The target is a DUF538 domain-containing protein from a plant of the 50 kb inversion clade, and the sequence used here may be a single domain of it.

Target sequence: MATQQIAQHRNQAEIYQGDGICMQKSRLLLDEILLPRGLLPLDQIIEMGYNRITGFVWLKQKQKKEHKFKAIGKTVSYDAEVTAFVEERSMRRVTGVKSKELFLWVAISEIFVDDPCSGKISFAISTGIARSFPISAFDIQEYHEQEHKMNNKSIKDRTTQKKKM

The site lies mostly on strands, which contribute Lys74, Glu101, Leu104 through Ala107, Phe123, Ile125 and Ile129 through Arg131. Loops add Leu102, Phe103, Ser126 and Thr127.

The binder is a helical miniprotein of 91 residues, with this starting sequence: DNYVEDLKKFSPENQKNGMDALKSIKRYYNTVDEDILISILMIIAELMKRARKAGDKAWLAYLKKLHSLLMSVHREVMAQGGPERAKRNNQ

In silico complex, binder last:
């Protein structure tokens, strides 16, 4: 599915390889479409493509990642291949993104900002049912710094717990 | 009261008891807050997608009926409770 779509849109796409350049380009893409940089907290990105004619974007990461957005209390799963069609303030026909609802992973099909003045970003499933959150929960500086601090604090906390034992 | 246990019956691993779980959720929906109702609606929609893939027409037809009922309840809750979903989703 995603492989077939990627092949269909690969012609005339901008294609980037390697974690550093893919991270940079994905952040610039999110800036360009007026969505927050922390929306796609992927790791070890192998390849990113963007077909500006069709709006199709793909991101291939080394492995599936689960990420908890602490500010909103939601856990989101990102598959090894994530795809979407992008427009200003919108990602449509999203694949590879799921949110945990109680005990079940539910596929997210659309991510969008309807009213930029509202300060809200919405995540919708294919039937149109949506949840909205503050855009600030996905800010790149706050998000990436919080992840780095959390990882460092987790290592330090483990060391402290060891010494207590 | 026991809607958590009824919701567990919606799991893909326990489809045999799905009809009983849907009946319990229908009975319970008048007391469920909007955040939980949205969770249930999203779960049912995901189960409909999986039923469609599996070709389980009887299960899909029942899930469609329950989804429509819960959507009408959701619209009523939204009309009574306020203008914004974000306030009800704890944001």
């Amino acid at each position: 599915m995603a492989t077939q779509q990627i092949a269909q849109h690969r012609n005339q796409a901008e294609i980037y390889q390697g974690d550093g350049i893919c991270m940079q380009k994905s952040r610039l893409l999110l800036d360009e479409i007026l969505l927050p940089r922390g929306l796609l907290p992927l790791d070890q990105i192998i390849e990113m493509g963007y077909n500006r004619i069709t709006g199709f974007v793909w991101l291939k990461q080394k492995q599936k990642k689960e990420h908890k957005f602490k500010a909103i209390g939601k856990t989101v799963s990102y598959d090894a291949e994530v795809t979407a069609f992008v427009e200003e303030r919108s990602m449509r026909r999203v694949t590879g993104v799921k949110s945990k609802e109680l005990f079940l992973w539910v596929a997210i099909s659309e991510i969008f900002v309807d009213d930029p003045c509202s300060g809200k970003i919405s995540f919708a499933i294919s039937t149109g049912i949506a949840r909205s959150f503050p855009i600030s929960a996905f800010d790149i500086q706050e998000y990436h710094e919080q992840e780095h601090k959390m990882n460092n604090k987790s290592i330090k906390d483990r060391t402290t717990q060891k010494k207590k034992m | 009261d026991n809607y958590v246990e009824d919701l567990k019956k919606f799991s893909p691993e326990n489809q045999k008891n799905g009809m009983d779980a849907l009946k319990s959720i229908k009975r319970y929906y008048n007391t469920v807050d909007e955040d939980i109702l949205i969770s249930i609606l999203m779960i049912i929609a995901e189960l409909m997608k999986r039923a469609r893939k599996a070709g389980d027409k009887a299960w899909l037809a029942y899930l469609k009926k329950l989804h429509s009922l819960l959507m009408s309840v959701h619209r009523e809750v939204m009309a009574q409770g306020g203008p914004e979903r974000a306030k009800r989703n704890n944001q």

Each trial alters the best design so far and is compared with it. All structures and outcomes are model-based predictions, untested by experiment.

## Trial 1: Asp1Ser

Asp1 begins the binder chain and has no steady contact with the target. The binder bearing Asp1Ser is predicted to stick about as well as the starting design, which remains the best design so far. Serine makes no lasting contact either, so the lost negative charge appears to matter little.

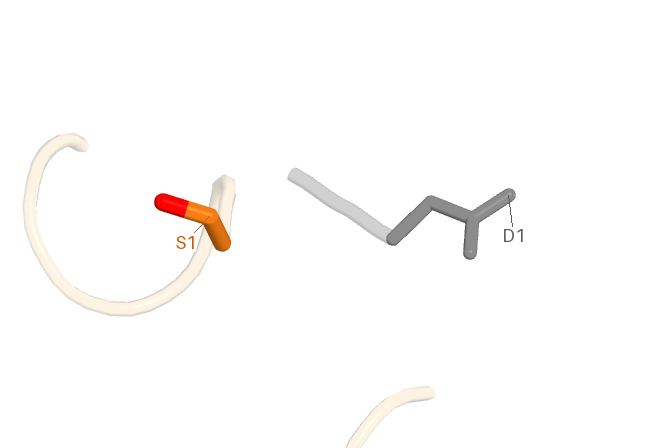
Asp1Ser, with no target residue near enough to draw; in the close-ups, old side chains are gray, new ones orange and target residues blue. Dashes in these pictures mark polar contacts in a single prediction; some don't hold up in repeat predictions, and the text doesn't count them.

## Trial 2: Met42Gln

This change replaces Met42, on the binder's helix 3, which packs against the target's Glu101, Val106, Ile125, Ile129, Ala130 and Arg131. When Met42Gln is introduced, predicted binding is greatly weakened, and the change is dropped. Glutamine keeps the contacts with both isoleucines and hydrogen-bonds to Arg131, but loses the rest. A polar amide is probably a poor substitute for methionine's flexible, nonpolar chain in this largely hydrophobic patch.

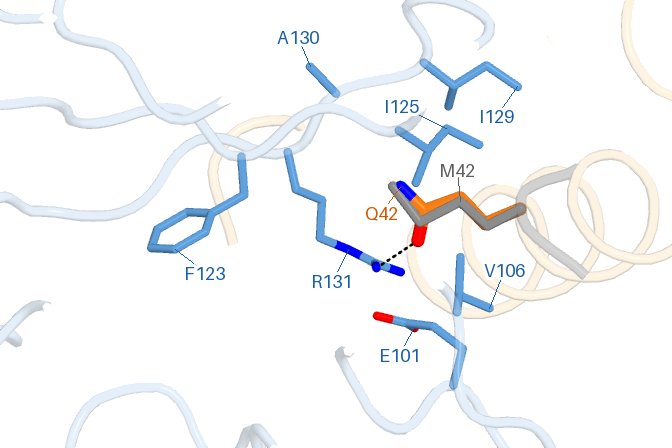
Met42Gln with the target's Glu101, Val106, Phe123, Ile125, Ile129, Ala130 and Arg131.

## Trial 3: Leu7Gln and Arg50Met

Leu7, on the binder's helix 1, rests against the target's Phe103. Arg50, on helix 3, lies against the target's Leu104 and hydrogen-bonds to the backbone of Trp105. The predicted effect of Leu7Gln with Arg50Met is unfavorable, and neither is kept. Gln7 has no steady contact, Met50 only grazes Leu104, and the binder shifts on the target. Methionine cannot supply arginine's side-chain hydrogen bond, but either change could account for the decline.

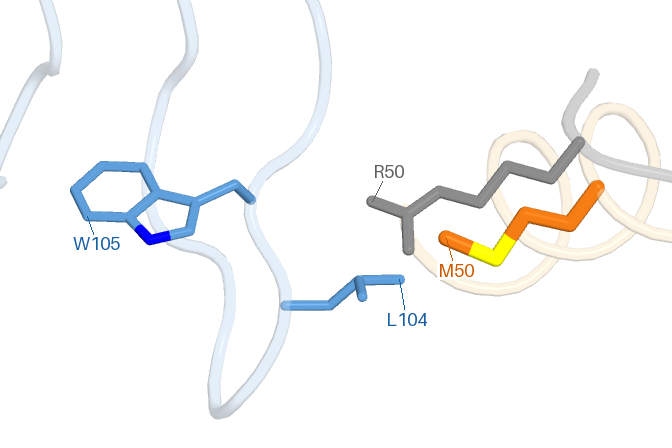
Arg50Met with the target's Leu104 and Trp105.

## Trial 4: Asp35Gly and Glu46Asn

Both positions lie on the binder's helix 3. Asp35 forms a salt bridge and a backbone hydrogen bond with the target's Arg131, while Glu46 packs against the target's Leu104 and Val106 and hydrogen-bonds to the backbone of Ala107. The double mutant is predicted to be strongly affinity-reducing and is set aside. It cannot be placed reliably on the target. Glycine removes a polar side chain and tends to loosen helices, and asparagine has less reach than glutamate, so both may contribute.

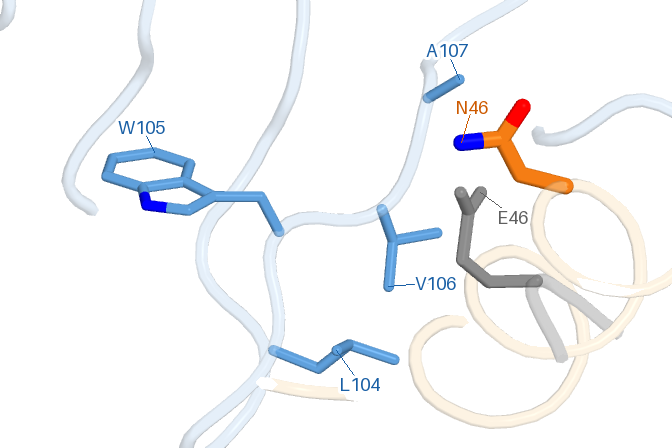
Glu46Asn with the target's Leu104, Trp105, Val106 and Ala107.

## Trial 5: Asp35Tyr

Here the binder's Asp35, partner of the target's Arg131, is changed alone. The binder bearing Asp35Tyr is expected to stick far less well than the best design so far, which stands. No dependable bound arrangement emerges. A bulky ring may fit badly where a short polar group meets the arginine, although this trial cannot separate added size from lost charge.

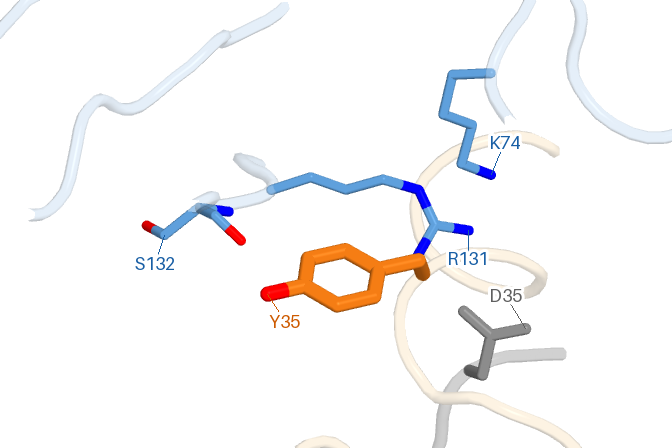
Asp35Tyr with the target's Lys74, Arg131 and Ser132.

## Trial 6: Leu7Lys and Asn89Leu

The binder's Leu7 contacts the target's Phe103, and Asn89, on helix 5, only brushes the target's Ala130, Arg131 and Ser132. With Leu7Lys and Asn89Leu introduced, modelled binding is weakened, and the pair is discarded. Neither new residue holds a contact. The binder's Phe10 moves against Phe103, while its Arg50 stops packing on Leu104. Losing a hydrophobic partner for Phe103 is a plausible cost, though the two changes are not separated.

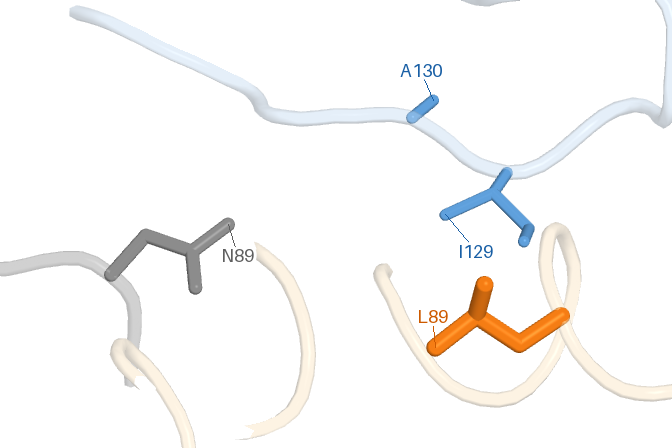
Asn89Leu with the target's Ile129 and Ala130.

## Trial 7: Ser11Phe

Ser11 sits in a binder loop and makes no lasting contact with the target. Ser11Phe has essentially no effect on predicted binding and is not carried forward. The new ring finds no steady partner, even with the target's Phe103 in the neighborhood. Extra hydrophobic surface seems to offer little unless it is positioned to pack.

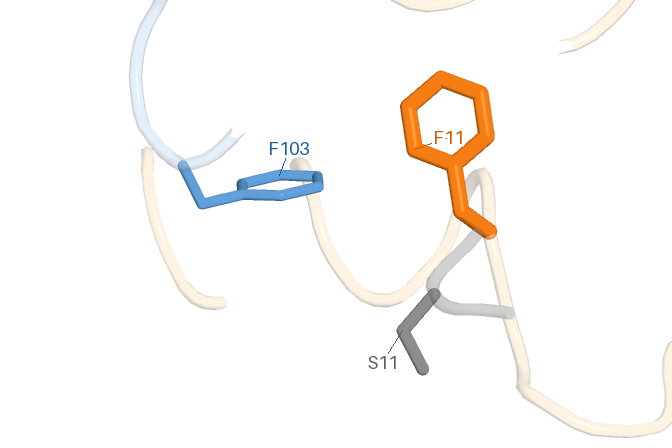
Ser11Phe with the target's Phe103.

## Trial 8: Leu7Tyr and Leu47Asn

These changes replace the binder's Leu7, which meets the target's Phe103, and Leu47 on helix 3, which meets the target's Leu104. The mutant is classed as strongly affinity-reducing in the prediction, and both leucines stay. Its position on the target is too uncertain to describe new contacts. Asparagine would put a polar group against Leu104, and tyrosine may not fit as leucine does, but their separate effects are unknown.

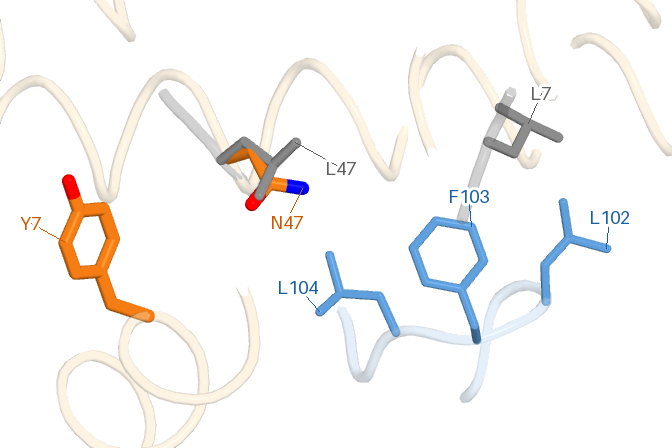
Leu47Asn and Leu7Tyr with the target's Leu102, Phe103 and Leu104.

## Trial 9: Asp1Ser and Lys53Glu

Neither the binder's terminal Asp1 nor Lys53, on helix 3, touches the target steadily. The binder bearing Asp1Ser and Lys53Glu is predicted to stick better, and it becomes the best design so far, with both changes carried forward. The new residues also lack steady contacts, so contacts do not explain the gain. Since Asp1Ser alone makes little difference, the charge reversal at position 53, or the combination, is the likely source.

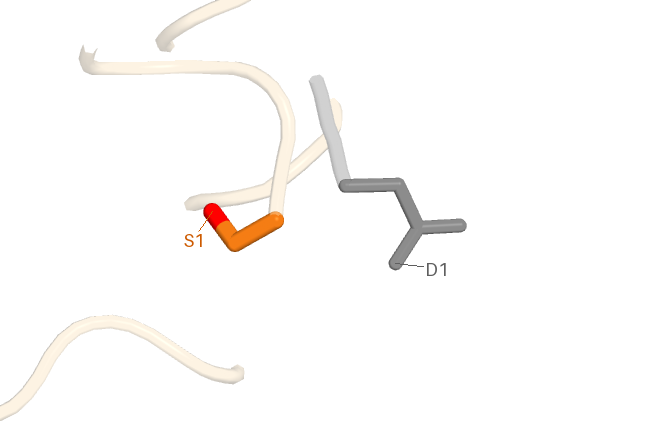
Asp1Ser, with no target residue close enough to be shown.

## Trial 10: Lys9Pro

Lys9 lies in the loop after the binder's helix 1, without a steady target contact. When Lys9Pro is introduced, computed binding is weakened, so lysine is retained. Proline makes no contact itself, but the binder's Val4, Leu7 and Lys8, which touch the target's Phe103 in the best design so far, all lose that contact. Proline restricts the backbone and probably redirects this segment, showing how a residue outside the interface can affect it.

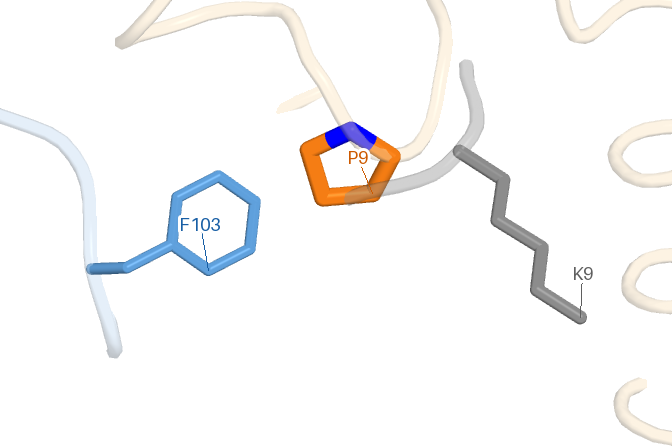
Lys9Pro with the target's Phe103.

## Trial 11: Leu41Val and Ala86Pro

Leu41, on the binder's helix 3, lightly touches the target's Ile129, and Ala86, on helix 5, has no steady contact. The predicted effect of Leu41Val with Ala86Pro is about null, and the pair is not adopted. Val41 packs against Ile129, while Pro86 stays out of contact. Both positions appear tolerant, although a small gain at one could mask a small loss at the other.

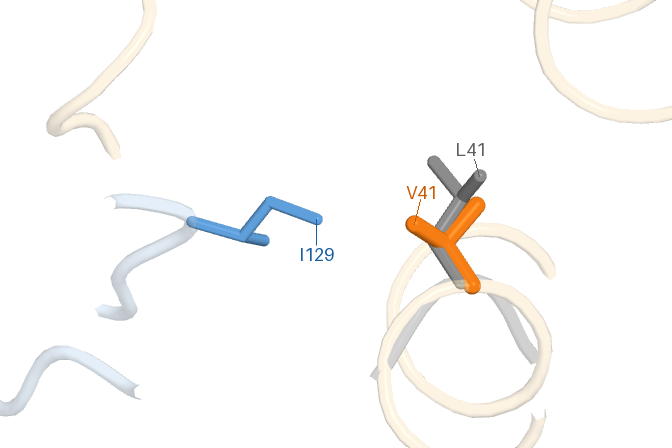
Leu41Val with the target's Ile129.

## Trial 12: Met42His and Ala86Pro

Ala86Pro, at a position with no steady target contact, is now paired with Met42His, in the binder residue that spans the target's patch around Ile125 and Ile129. This mutant is predicted to be strongly affinity-reducing and is rejected. It has no reliable placement on the target. Because Ala86Pro is tolerated in the preceding trial, histidine is the likelier cause. Like glutamine it is polar, and its rigid ring probably adapts to the patch less readily than methionine.

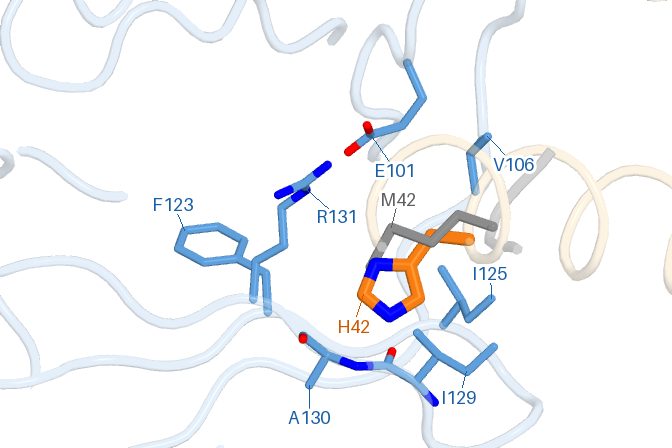
Met42His with the target's Glu101, Val106, Phe123, Ile125, Ile129, Ala130 and Arg131.

## Trial 13: Asp35Phe and Ile43Glu

The binder's Asp35 pairs with the target's Arg131, and Ile43, also on helix 3, packs along the target's Glu101, Leu102, Phe103 and Leu104. The binder bearing Asp35Phe and Ile43Glu is expected to stick far less well, and neither change is kept. Again the bound arrangement is uncertain. Phenylalanine resembles the tyrosine tried earlier at position 35, while Glu43 would bring a negative charge among hydrophobic residues and close to Glu101. Either could be enough.

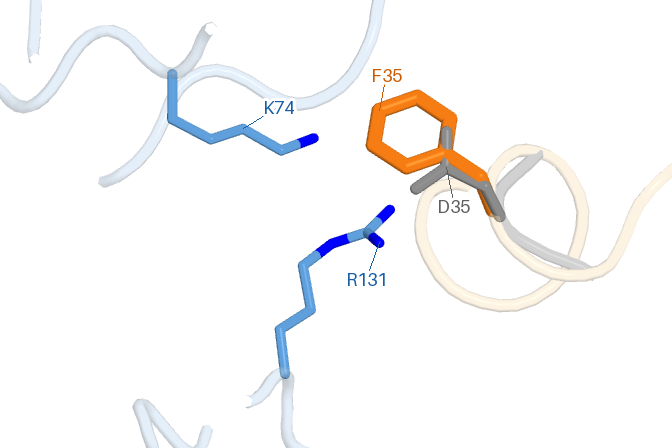
Asp35Phe with the target's Lys74 and Arg131.

## Trial 14: Arg50Gln

This change acts on the binder's Arg50 alone, which lies against the target's Leu104 and bonds to the Trp105 backbone. With Arg50Gln introduced, predicted binding is weakened, and arginine stays. Glutamine makes only glancing contact with Leu104 and loses the hydrogen bond, and the binder's Val4 also leaves Phe103. Together with the earlier methionine variant, this suggests that the position benefits from both arginine's length and its hydrogen-bonding tip.

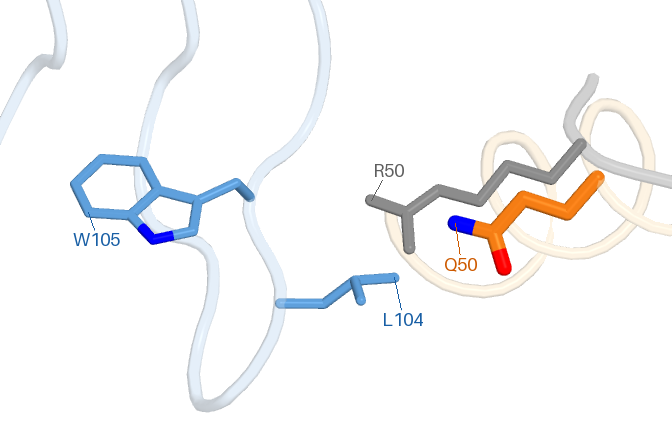
Arg50Gln with the target's Leu104 and Trp105.

## Trial 15: Ala21Leu

Ala21, on the binder's helix 2, has no steady contact with the target. The predicted effect of Ala21Leu on binding is strongly favorable, and this variant becomes the best design so far. Leu21 packs against the target's Phe103, and the binder's Asn17 and Asp20 join it, while Val4, Leu7 and Lys8 let go. Phe103 thus exchanges helix 1 for helix 2. Leucine probably reaches the ring where alanine cannot, giving it a better hydrophobic seat.

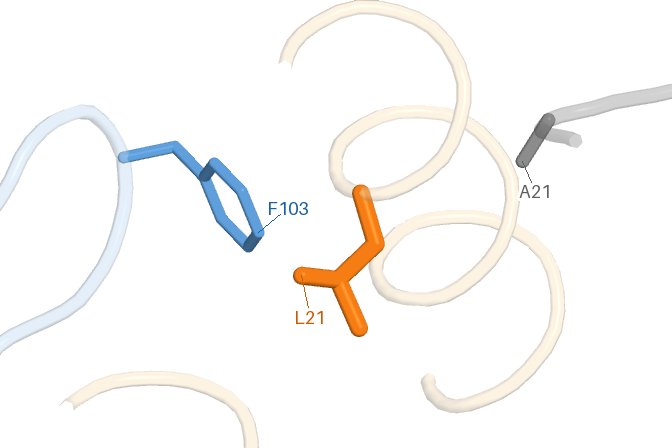
Ala21Leu with the target's Phe103.

## Trial 16: Ser39Glu and Glu46Ile

Ser39, on the binder's helix 3, hydrogen-bonds to the target's Glu101 and Arg131 and touches Leu102. The binder's Glu46 contacts the target's Leu104, Val106 and Ala107 backbone. The double mutant is classed as affinity-reducing in the prediction and is dropped.

Glu39 forms salt bridges with the target's Lys74 and Arg131 and packs on Leu102, but sits against the like-charged Glu101. Ile46 packs on Val106 and Ile125 without the bond to Ala107. The binder's Ala45 and Lys49 gain contacts with the target's Thr127 and Ser126, respectively, while Asp35 loses its backbone bond to Arg131 and Arg50 loses hold of Leu104 and Trp105. Charge repulsion and the lost hydrogen bonds may together outweigh the new contacts.

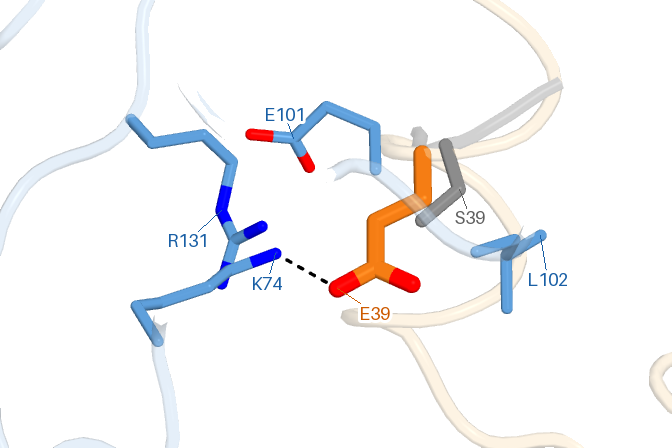
Ser39Glu with the target's Lys74, Glu101, Leu102 and Arg131.

## Trial 17: Asn17Val and Asp35Ser

In the best design so far, the binder's Asn17 touches the target's Phe103, and Asp35 forms salt bridges with both Lys74 and Arg131 as well as its backbone bond to Arg131. The binder bearing Asn17Val and Asp35Ser is predicted to stick about as well, and the pair is not taken up. Val17 only skims Phe103, and the binder's Met42 stops touching Arg131. Ser35 keeps the backbone bond and hydrogen-bonds to Arg131 through its side chain. Unless valine conceals a loss, position 35 seems to need a small hydrogen-bonding group more than a charge, which also fits the glycine and aromatic variants.

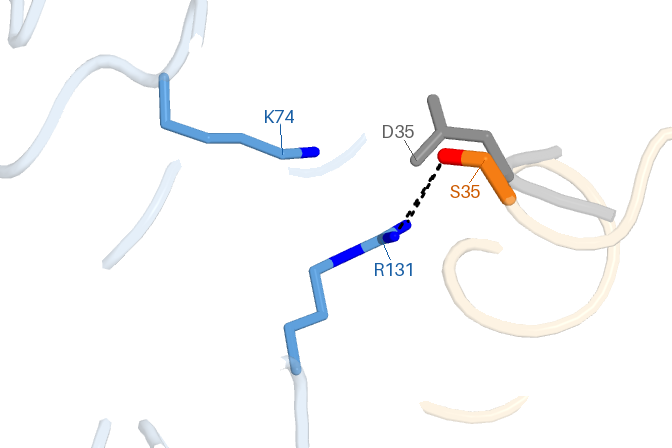
Asp35Ser with the target's Lys74 and Arg131.

## Trial 18: Asn17Asp and Glu46Tyr

The binder's Asn17 lies against the target's Phe103, and Glu46 packs on the target's Leu104 and Val106 while bonding to the Ala107 backbone. When Asn17Asp and Glu46Tyr are introduced, modelled binding is weakened, and neither is retained. Asp17 still touches Phe103. Tyr46 packs on Leu104, Val106 and Ala107 but lacks the hydrogen bond. As in the Glu46Ile variant, the binder's Ala45 and Lys49 reach Thr127 and Ser126 while Arg50 loses its contacts. This recurrence suggests that Glu46 helps hold helix 3 in place, though it is never changed alone.

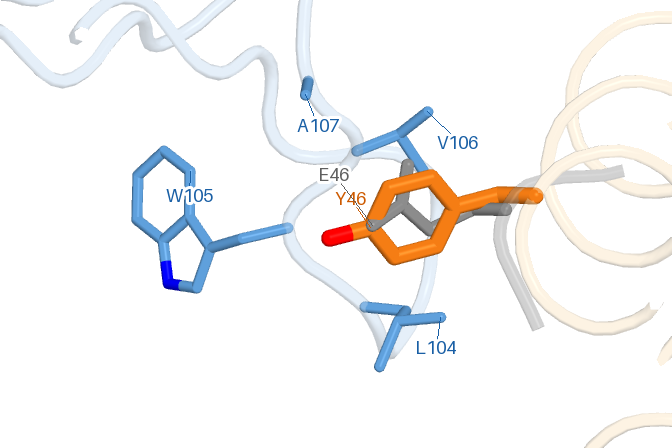
Glu46Tyr with the target's Leu104, Trp105, Val106 and Ala107.

## What this target wants from a binder

The best design overall comes from trial 15 and carries Asp1Ser, Ala21Leu and Lys53Glu. It is predicted to bind far better than the starting design, with a confidently modelled interface.

Final sequence: SNYVEDLKKFSPENQKNGMDLLKSIKRYYNTVDEDILISILMIIAELMKRAREAGDKAWLAYLKKLHSLLMSVHREVMAQGGPERAKRNNQ

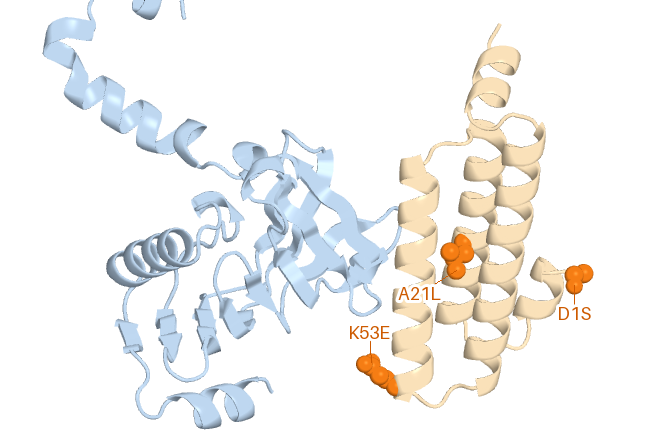
The final complex, with the target pale blue, the binder pale orange and the side chains that differ from the start as orange spheres.

The predictions favor an interface carried by the binder's helix 3, with a hydrophobic center. Flexible, nonpolar Met42 covers the patch around the target's Ile125 and Ile129, while Ile43 and Leu47 meet the stretch from Leu102 to Leu104, although the evidence for those two comes only from paired changes. On helix 2, a leucine at position 21, supported by Asn17 and Asp20, suits the target's Phe103.

Polar side chains are favored on either side of this center. At one end, a small aspartate or serine at binder position 35 and serine at 39 engage the target's Arg131, with Ile38 packing alongside. At the other, the binder's Glu46 and Arg50 are long enough to pack on Leu104 and hydrogen-bond to the target's backbone. Glu53 is worth keeping, though its role is unexplained.

The predictions argue against polar replacements in the hydrophobic center, aromatic rings at position 35, a shorter side chain at 50 and, while helix 1 contacts Phe103, proline at 9. More tentatively, they disfavor a negative charge beside the target's Glu101 and giving up Glu46's hydrogen bond for extra packing.